# A minibinder against a putative restriction endonuclease domain from Ktedonobacter

The binder covered a patch of the target formed by a β-strand, the loop leading into it and a few neighbouring side chains. The target was a putative restriction endonuclease domain-containing protein from Ktedonobacter sp., possibly a single domain of it, and the binder was a 66-residue miniprotein. None of the designs was made or assayed, and all structures and binding effects are predictions.

Target sequence: MTLPDHSIIGNNIGRILGNLLQGRRCIVYNSDLYVELSDNYRVCPDATVSCDPRDRRSQDAIRYPCLVVEVLSPTTEARDRGKKSLHYRSCPTIQEYLLINADSPIIEVFRREKKGFWALYTLGRDDIIELPNLEIHFPVAEVYQNTSFEDE

Starting binder: MEERYRISENASIVRLSDDLAAVYLDGRRYRFDIESGIIFYPKPISKETLEELIESLEKFLEELER

Predicted complex (target, then binder):
Amino acid sequence: MTLPDHSIIGNNIGRILGNLLQGRRCIVYNSDLYVELSDNYRVCPDATVSCDPRDRRSQDAIRYPCLVVEVLSPTTEARDRGKKSLHYRSCPTIQEYLLINADSPIIEVFRREKKGFWALYTLGRDDIIELPNLEIHFPVAEVYQNTSFEDE
Amino acid sequence: MEERYRISENASIVRLSDDLAAVYLDGRRYRFDIESGIIFYPKPISKETLEELIESLEKFLEELER
């Protein structure tokens, strides 16, 4: 993975979500703002979506995210990645979270299901990401646009 | 020795370890992490299949609590 690819992917996902959610009550945030999860764990995901008006008035952190996006880097330890995933699943407002691999065109979509279950979908270059809670969808290929993986 | 749980004519679950189970539904195999409650599949599946998986897994988890 190259550092430019990580930055390009982060910009792509923010742009895609911003365009698809334009005119709705949802705001897309980048990594410059803390997300404080319900268990008091703090993270700076690469992108966060909140549709909750309480977050629009917040001066310090997002507290009611519905979608969280992480772009994985080679410096992220597996243990740290597993910790974040556990915290995301414990936060009751999060309905989906995405782990976007920067080493290959693979995206993991975690979706909250009924009765405390979660579903994990592993998607490749030719697949469509569906986020039913937000009623949006977009191709995996668009997330990787302008990266070293676009023409592989 | 892993124990098999028969849920219906078309669904059974095999506990592979303390943390992992295999769910067999309509001739397809799915993995389930017992600790985290995560159902693993490589591609999206139908809403109906997902509902059947969840129902089957609920019954399995109830059996484990005995």
């Amino acid at each position: 993975m190259t550092l430019p690819d990580h930055s390009i992917i982060g910009n792509n996902i923010g742009r895609i979500l911003g365009n698809l959610l334009q005119g709705r009550r949802c705001i897309v945030y980048n990594s410059d703002l803390y997300v404080e999860l319900s268990d008091n764990y703090r993270v700076c995901p690469d992108a966060t979506v909140s549709c909750d008006p309480r977050d629009r008035r917040s001066q310090d952190a997002i507290r009611y995210p519905c979608l969280v996006v992480e772009v994985l880097s080679p410096t992220t330890e597996a243990r740290d990645r597993g910790k974040k995933s556990l915290h995301y699943r414990s936060c009751p407002t999060i309905q989906e979270y995405l782990l976007i691999n920067a080493d290959s065109p693979i995206i993991e979509v975690f979706r909250r299901e009924k009765k405390g279950f979660w579903a994990l979908y592993t998607l490749g270059r030719d697949d469509i990401i569906e986020l039913p809670n937000l009623e949006i969808h977009f191709p995996v290929a668009e997330v990787y646009q302008n990266t070293s993986f676009e023409d592989e | 020795m892993e124990e098999r749980y028969r849920i219906s004519e078309n669904a059974s679950i095999v506990r592979l370890s303390d943390d992992l189970a295999a769910v067999y539904l309509d001739g397809r195999r799915y993995r389930f992490d017992i600790e985290s409650g995560i159902i693993f599949y490589p591609k999206p599946i139908s809403k109906e299949t997902l509902e059947e998986l969840i129902e089957s897994l609920e019954k399995f988890l109830e059996e484990l609590e005995r």

In the starting model, the binder's fifth strand ran alongside the target's strand, with Gly37, Ile39 and Tyr41 forming backbone hydrogen bonds to target Trp118 and Leu120. Binder Phe32, Ile39, Ile54, Leu57 and Leu61 gathered around target Phe117. The binder's helix also reached target Glu113 and Lys115, and binder Ile38 lay against target Arg89 and Phe110. Each change was made to the best design so far and judged against it.

## The paired strand and the adjoining helix

With Y41F, the predicted hold of the binder on the target tightened. Binder Tyr41, at the end of the paired strand, had rested against target Ala119 and Tyr121 and made a backbone hydrogen bond to Leu120. Phenylalanine kept all of this, and binder Ile54 gained a contact with target Lys115. The tyrosine hydroxyl had shown no hydrogen bond to the target and was apparently dispensable, although the contacts did not make clear why removing it helped. Y41F was carried forward.

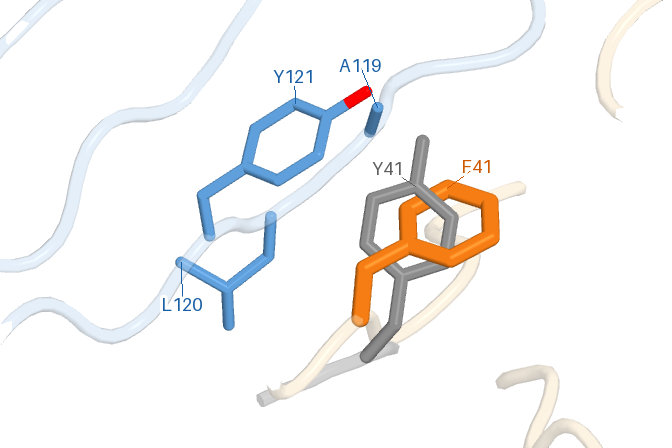
Binder change Y41F near target Ala119, Leu120 and Tyr121, with the old side chain in gray, the new one in orange and target residues in blue. Throughout, dashed lines are the polar contacts of just the one model drawn; the discussion ignores those that don't recur across predictions.

Carrying L50Y, the binder was expected to bind much more weakly than the best design so far. Leu50, in the binder's helix, had lain against target Glu113. With tyrosine there, the complex could not be modelled reliably, so no new contacts could be read. A large, rigid ring may not fit the space that leucine occupied.

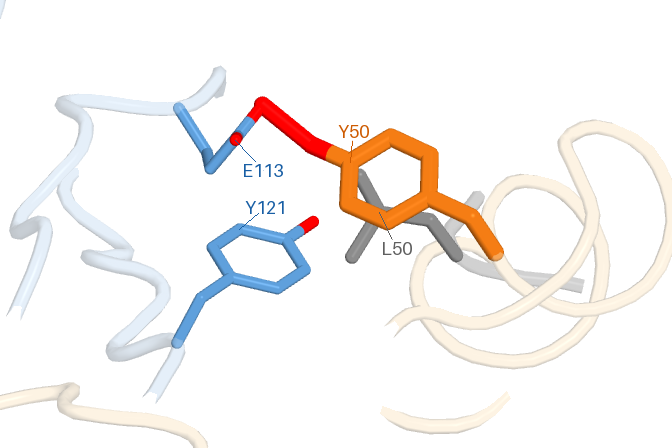
Binder change L50Y, shown with target Glu113 and Tyr121.

The F40I variant was predicted to bind more weakly than the best design so far. Phe40, in the binder's paired strand, had leaned on target Leu120, whereas isoleucine only grazed it. A salt bridge appeared between binder Glu51 and target Lys114 but did not make up the difference. The shorter, branched side chain probably could not cover the leucine as the flat ring had.

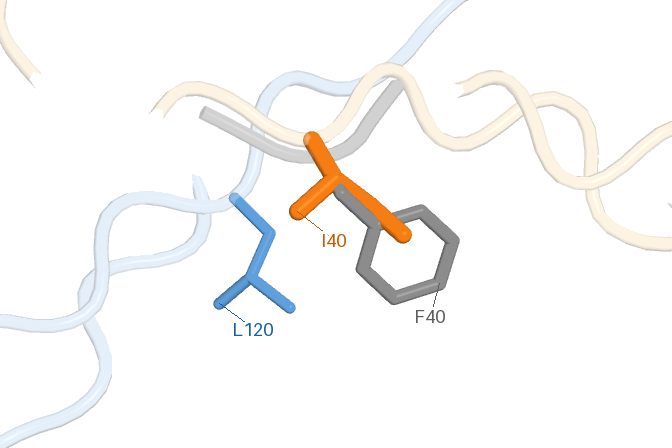
Binder change F40I beside target Leu120.

E58Q was likely a setback for predicted binding. In the best design so far, Glu58 of the binder's helix touched target Lys115 and Phe117 and formed a salt bridge with the lysine. Glutamine stayed against Lys115 but lost both the salt bridge and the Phe117 contact. Because the two side chains are nearly the same size, the result pointed to the negative charge as the useful feature.

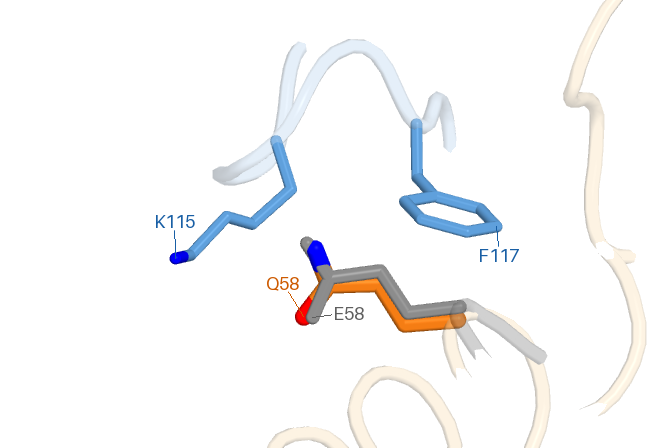
Binder change E58Q, shown with target Lys115 and Phe117.

On this prediction, L50A would make binding much weaker. Alanine at this helix position no longer reached target Glu113 or kept any lasting contact with the target. Binder Ile54 also lost its contact with target Lys115, while binder Pro44 gained one with target Leu123. Since both a larger and a smaller residue fared badly, the position seemed to need a side chain of about leucine's size, perhaps to seat the helix as well as to touch the target.

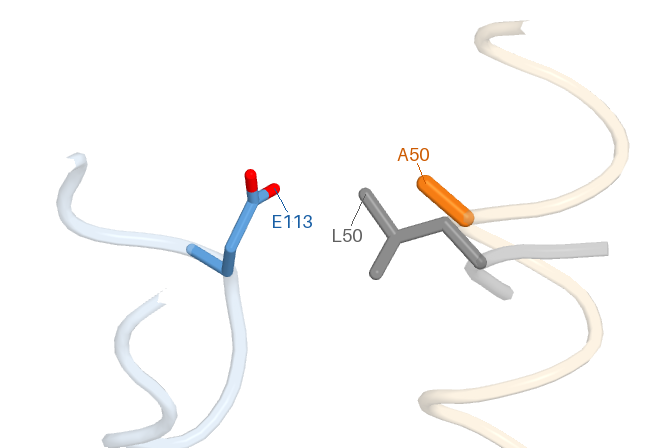
Binder change L50A near target Glu113.

With L57F, the modelled grip on the target loosened. Leu57 was one of the binder's helix residues surrounding target Phe117, and phenylalanine touched the same residue, so the contacts did not explain the loss. One possibility is that the bulkier ring fitted less comfortably in an already well-filled cluster.

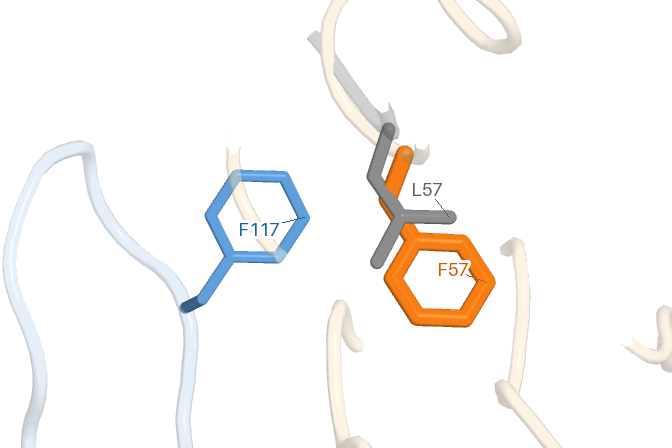
Binder change L57F next to target Phe117.

## The strand and its loop and helix neighbours

Carrying K43V, the binder was predicted to bind more weakly than the best design so far. Position 43 lay in the binder's loop just beyond the paired strand, and both lysine and valine made only glancing contact with target Tyr121. The interface offered no clear reason for the difference, though an exposed loop position may suit a flexible, charged residue better than a branched, nonpolar one.

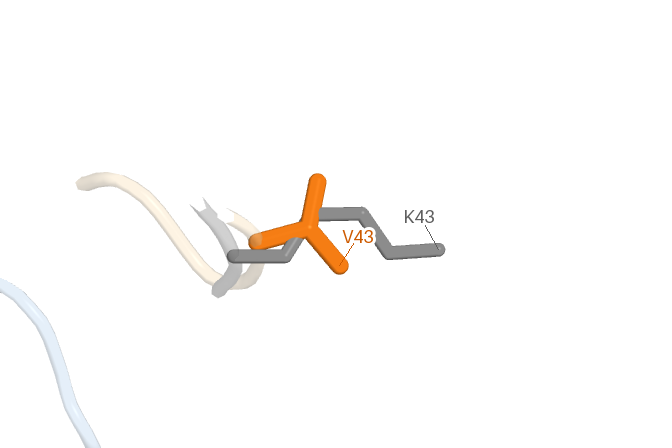
Binder change K43V, with no target residue near enough to be drawn.

The I38T variant was a weaker predicted binder than the best design so far. Ile38, in the binder's paired strand, had pressed against Arg89, which belongs to a target helix. Threonine replaced that packing with a hydrogen bond to the arginine, and the backbone of binder Ser36 formed another. Arginine offers a long hydrocarbon stem as well as a charged tip, and nonpolar contact was apparently worth more here than hydrogen bonds that must compete with water.

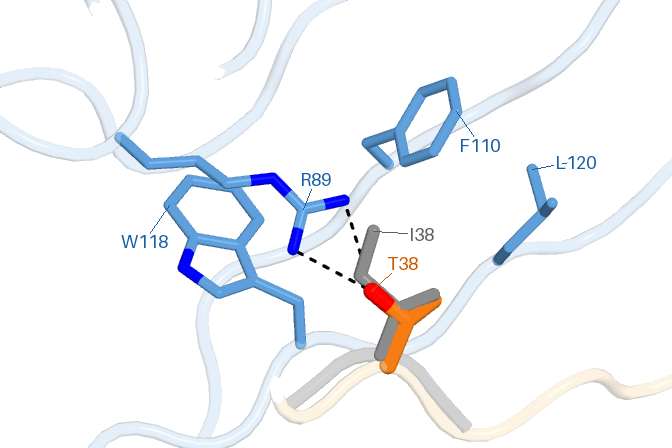
Binder change I38T among target Arg89, Phe110, Trp118 and Leu120.

I39V was likely a step backward in computed affinity. Binder Ile39, in the middle of the paired strand, made backbone hydrogen bonds to target Trp118 and Leu120 while its side chain met Phe117. Valine preserved the backbone bonds but fell short of Phe117, and binder Ile54 lost its contact with target Lys115. Removing a single carbon seems to have left a gap beside the target's ring.

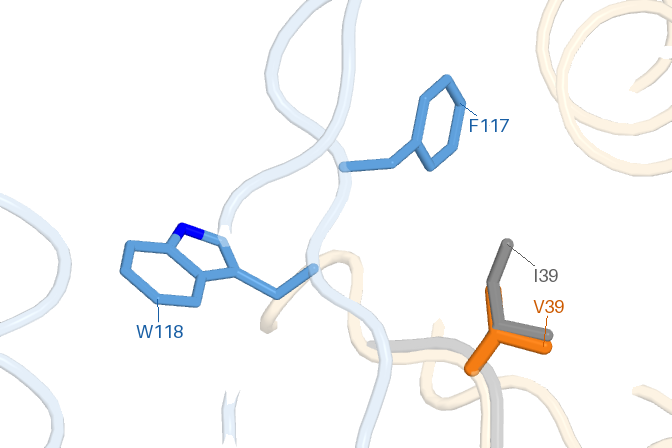
Binder change I39V, shown with target Phe117 and Trp118.

According to the prediction, E58K would weaken binding greatly. The change put a positive charge where the binder's helix had formed its salt bridge with target Lys115, and no dependable bound arrangement emerged. Repulsion between the two lysines is a plausible cause. It would fit the order seen at this position, where the acidic residue did best, the neutral one worse and the basic one worst.

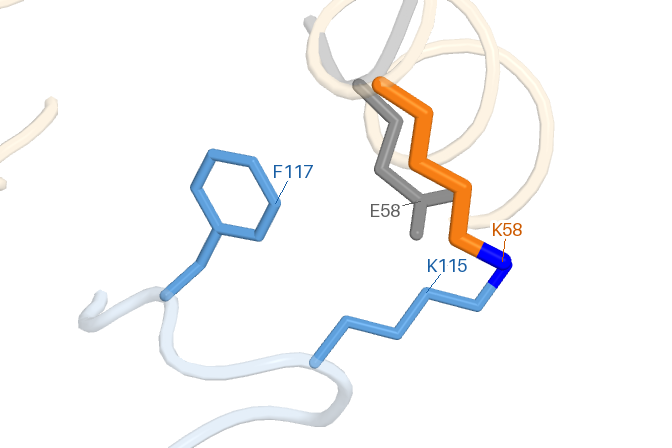
Binder change E58K near target Lys115 and Phe117, with the variant laid onto the earlier design's pose.

## Along the paired strand

With G37K, the computed hold on the target tightened greatly. Binder Gly37, at the start of the paired strand, had offered only a backbone hydrogen bond to target Trp118. Lysine kept that bond, lay along target Gly116 and Phe117, and donated a hydrogen bond to the backbone of target Lys115, although binder Ile54 lost its contact with that residue. The long side chain appeared to cover unused surface while bringing its amino group to the target's loop. Replacing a flexible glycine may also have steadied the strand. G37K was carried forward together with Y41F.

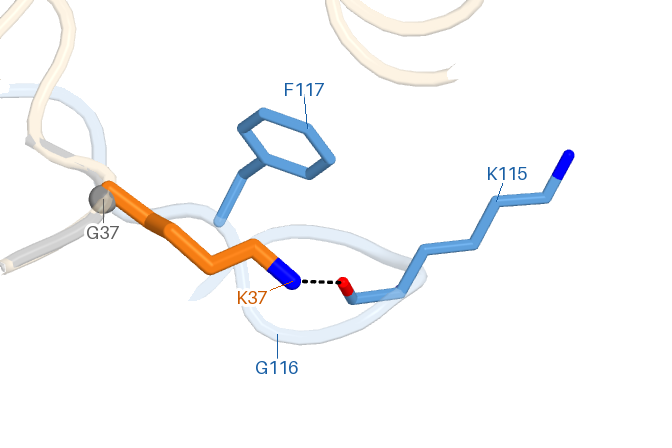
Binder change G37K alongside target Lys115, Gly116 and Phe117.

Carrying I38A, the binder had a lower predicted affinity than the best design so far. Where binder Ile38 had rested against target Arg89, alanine only brushed Arg89 and Trp118. This agreed with the threonine result, since both replacements reduced the nonpolar bulk that the strand presented to the arginine.

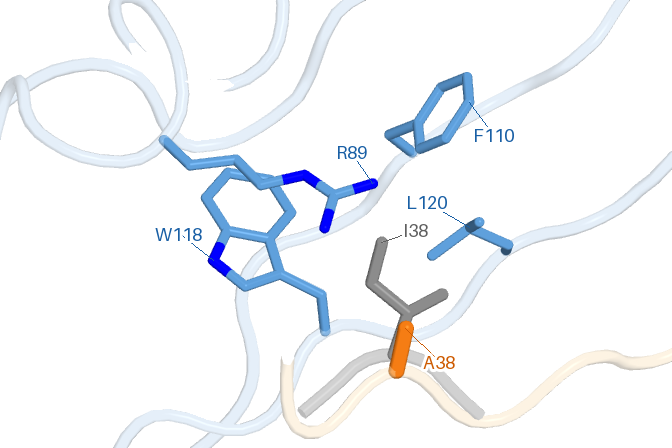
Binder change I38A, shown with target Arg89, Phe110, Trp118 and Leu120.

The I39Y variant was expected to bind far more weakly than the best design so far. Tyrosine kept the backbone bonds to target Trp118 and Leu120 and spread its contacts from Phe117 to Glu113, Trp118 and Ala119. Elsewhere, binder Ile38 met target Trp118, binder Ile54 met target Lys115, and binder Glu51 formed a salt bridge with target Lys114. However, a backbone hydrogen bond that the best design so far made between binder Phe41 and target Thr122 was lost. The ring may have been too large for the site and disturbed the end of the strand pairing. Added contacts did not mean a better fit, and isoleucine surpassed both the smaller and the larger replacement.

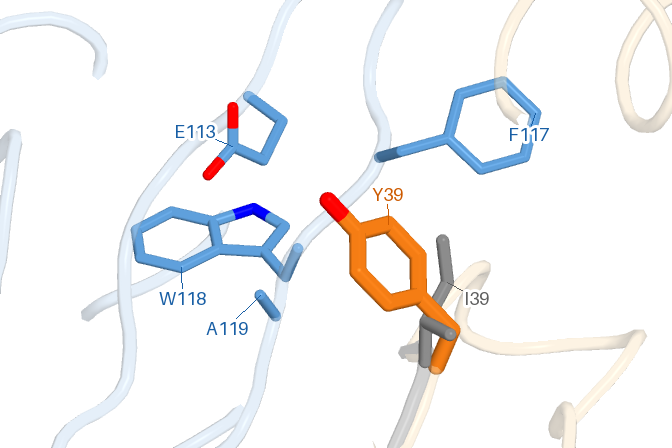
Binder change I39Y among target Glu113, Phe117, Trp118 and Ala119.

F41D was likely a wash for modelled binding. Aspartate at the end of the binder's strand gave up the ring's contacts with target Ala119 and Tyr121, but kept the backbone bond to Leu120 and still hydrogen-bonded to the backbone of Thr122. Meanwhile binder Pro42 settled against Ala119 and Tyr121, and binder Lys43 against Tyr121. The loop seemed to take over the surface that the ring had vacated, suggesting that an aromatic residue was not essential here. Phe41 was retained.

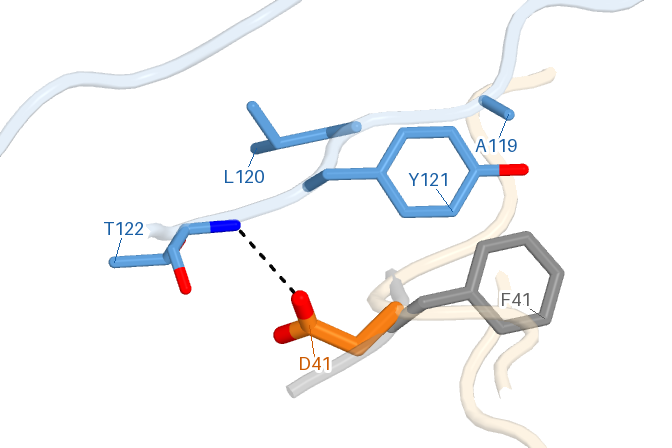
Binder change F41D, shown with target Ala119, Leu120, Tyr121 and Thr122.

## The margins of the interface

On this prediction, K47H would make binding no different to speak of. Neither lysine nor histidine at this position in the binder's helix stayed in touch with the target, consistent with a site outside the working interface. The change was not kept.

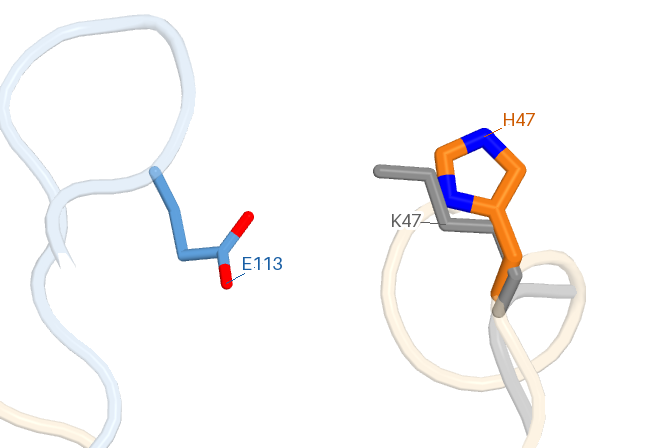
Binder change K47H, shown with target Glu113.

With K37T, the predicted hold on the target loosened. Threonine at the start of the binder's strand kept the backbone bond to target Trp118 and the contact with Phe117. It hydrogen-bonded to the backbone of target Gly116 instead of Lys115 and no longer packed along Gly116, while binder Ile54 regained its contact with Lys115. Threonine generally suits β-strands, so lysine's advantage probably came from its reach along the target's loop rather than from strand stability alone.

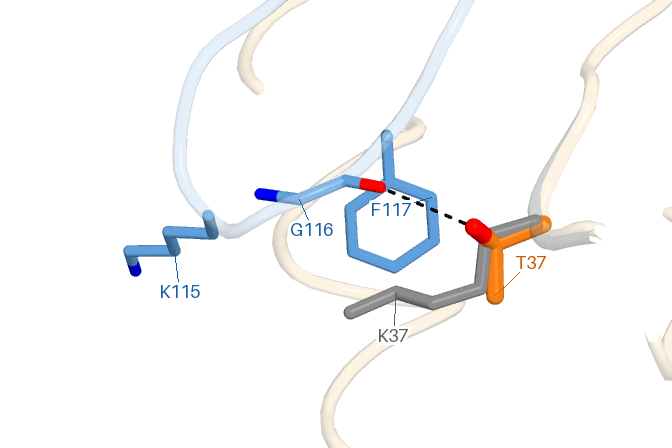
Binder change K37T alongside target Lys115, Gly116 and Phe117.

Carrying P42V, the binder was expected to bind more strongly than the best design so far. Position 42 began the binder's loop after the paired strand, and proline and valine alike touched target Thr122 only lightly, so direct contacts did not account for the gain. Valine favors an extended backbone and lacks proline's ring constraint, which may have eased the exit from the strand. P42V was carried forward with the earlier changes.

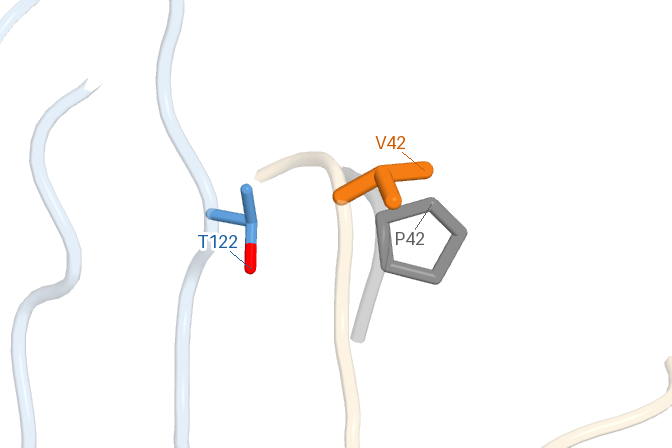
Binder change P42V near target Thr122.

The L64I variant was essentially no different from the best design so far in predicted binding. Position 64 lay near the end of the binder's helix, and neither residue made a persistent contact with the target. Exchanging similar nonpolar side chains there had little apparent consequence, and leucine was retained.

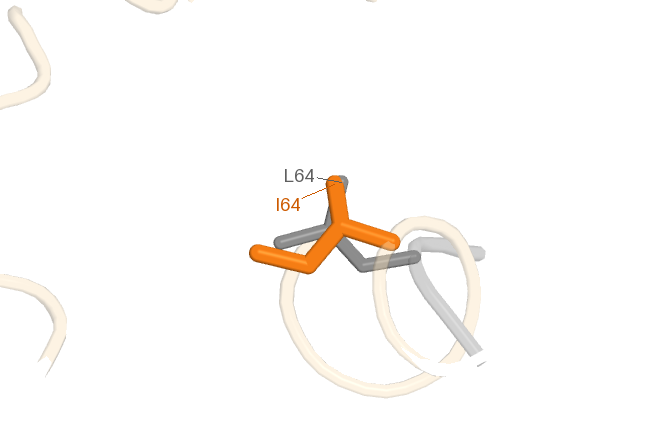
Binder change L64I, with no target residue close enough to be drawn.

## The complex and the target's preferences

The best design overall was Y41F+G37K+P42V. It was predicted to bind far better than the starting design, and its interface was modelled with confidence.

Final binder: MEERYRISENASIVRLSDDLAAVYLDGRRYRFDIESKIIFFVKPISKETLEELIESLEKFLEELER

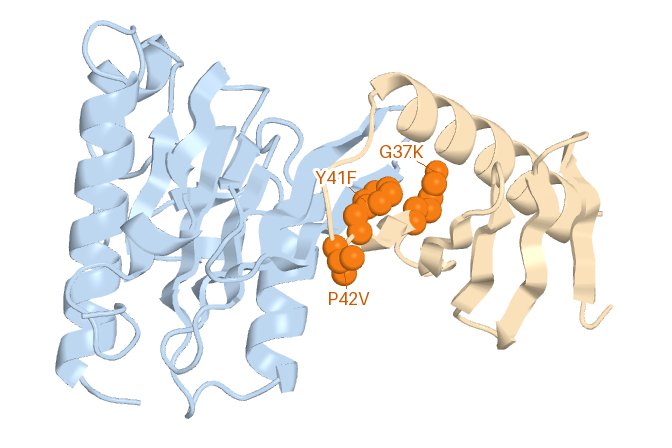
The whole final complex, with the target in pale blue, the binder in pale orange and the side chains that differ from the start as orange spheres.

The predictions favored a binder that pairs a strand with the backbone of target Trp118, Leu120 and Thr122 and surrounds target Phe117 with closely fitted nonpolar side chains. In that cluster, isoleucine was preferred at binder position 39 and leucine at 57, alongside Phe32, Ile54 and Leu61, which were not varied. At the target's loop, the models favored a long lysine at binder position 37, reaching the backbone of Lys115, and an acidic residue at 58, meeting the charge of the same lysine.

Around this centre, the preferred binder residues were isoleucine at 38 against target Arg89, phenylalanine at 40 over target Leu120 and leucine at 50 against target Glu113. Binder position 41 accepted phenylalanine or aspartate about equally. In the following loop, valine was favored over proline at 42 and lysine over valine at 43, while positions 47 and 64 were indifferent to the changes tried.

The predictions argued against placing aromatic rings at binder positions 39, 50 or 57, shortening the side chains at 37, 38, 39, 40 or 50, and neutralizing or, above all, reversing the charge at 58.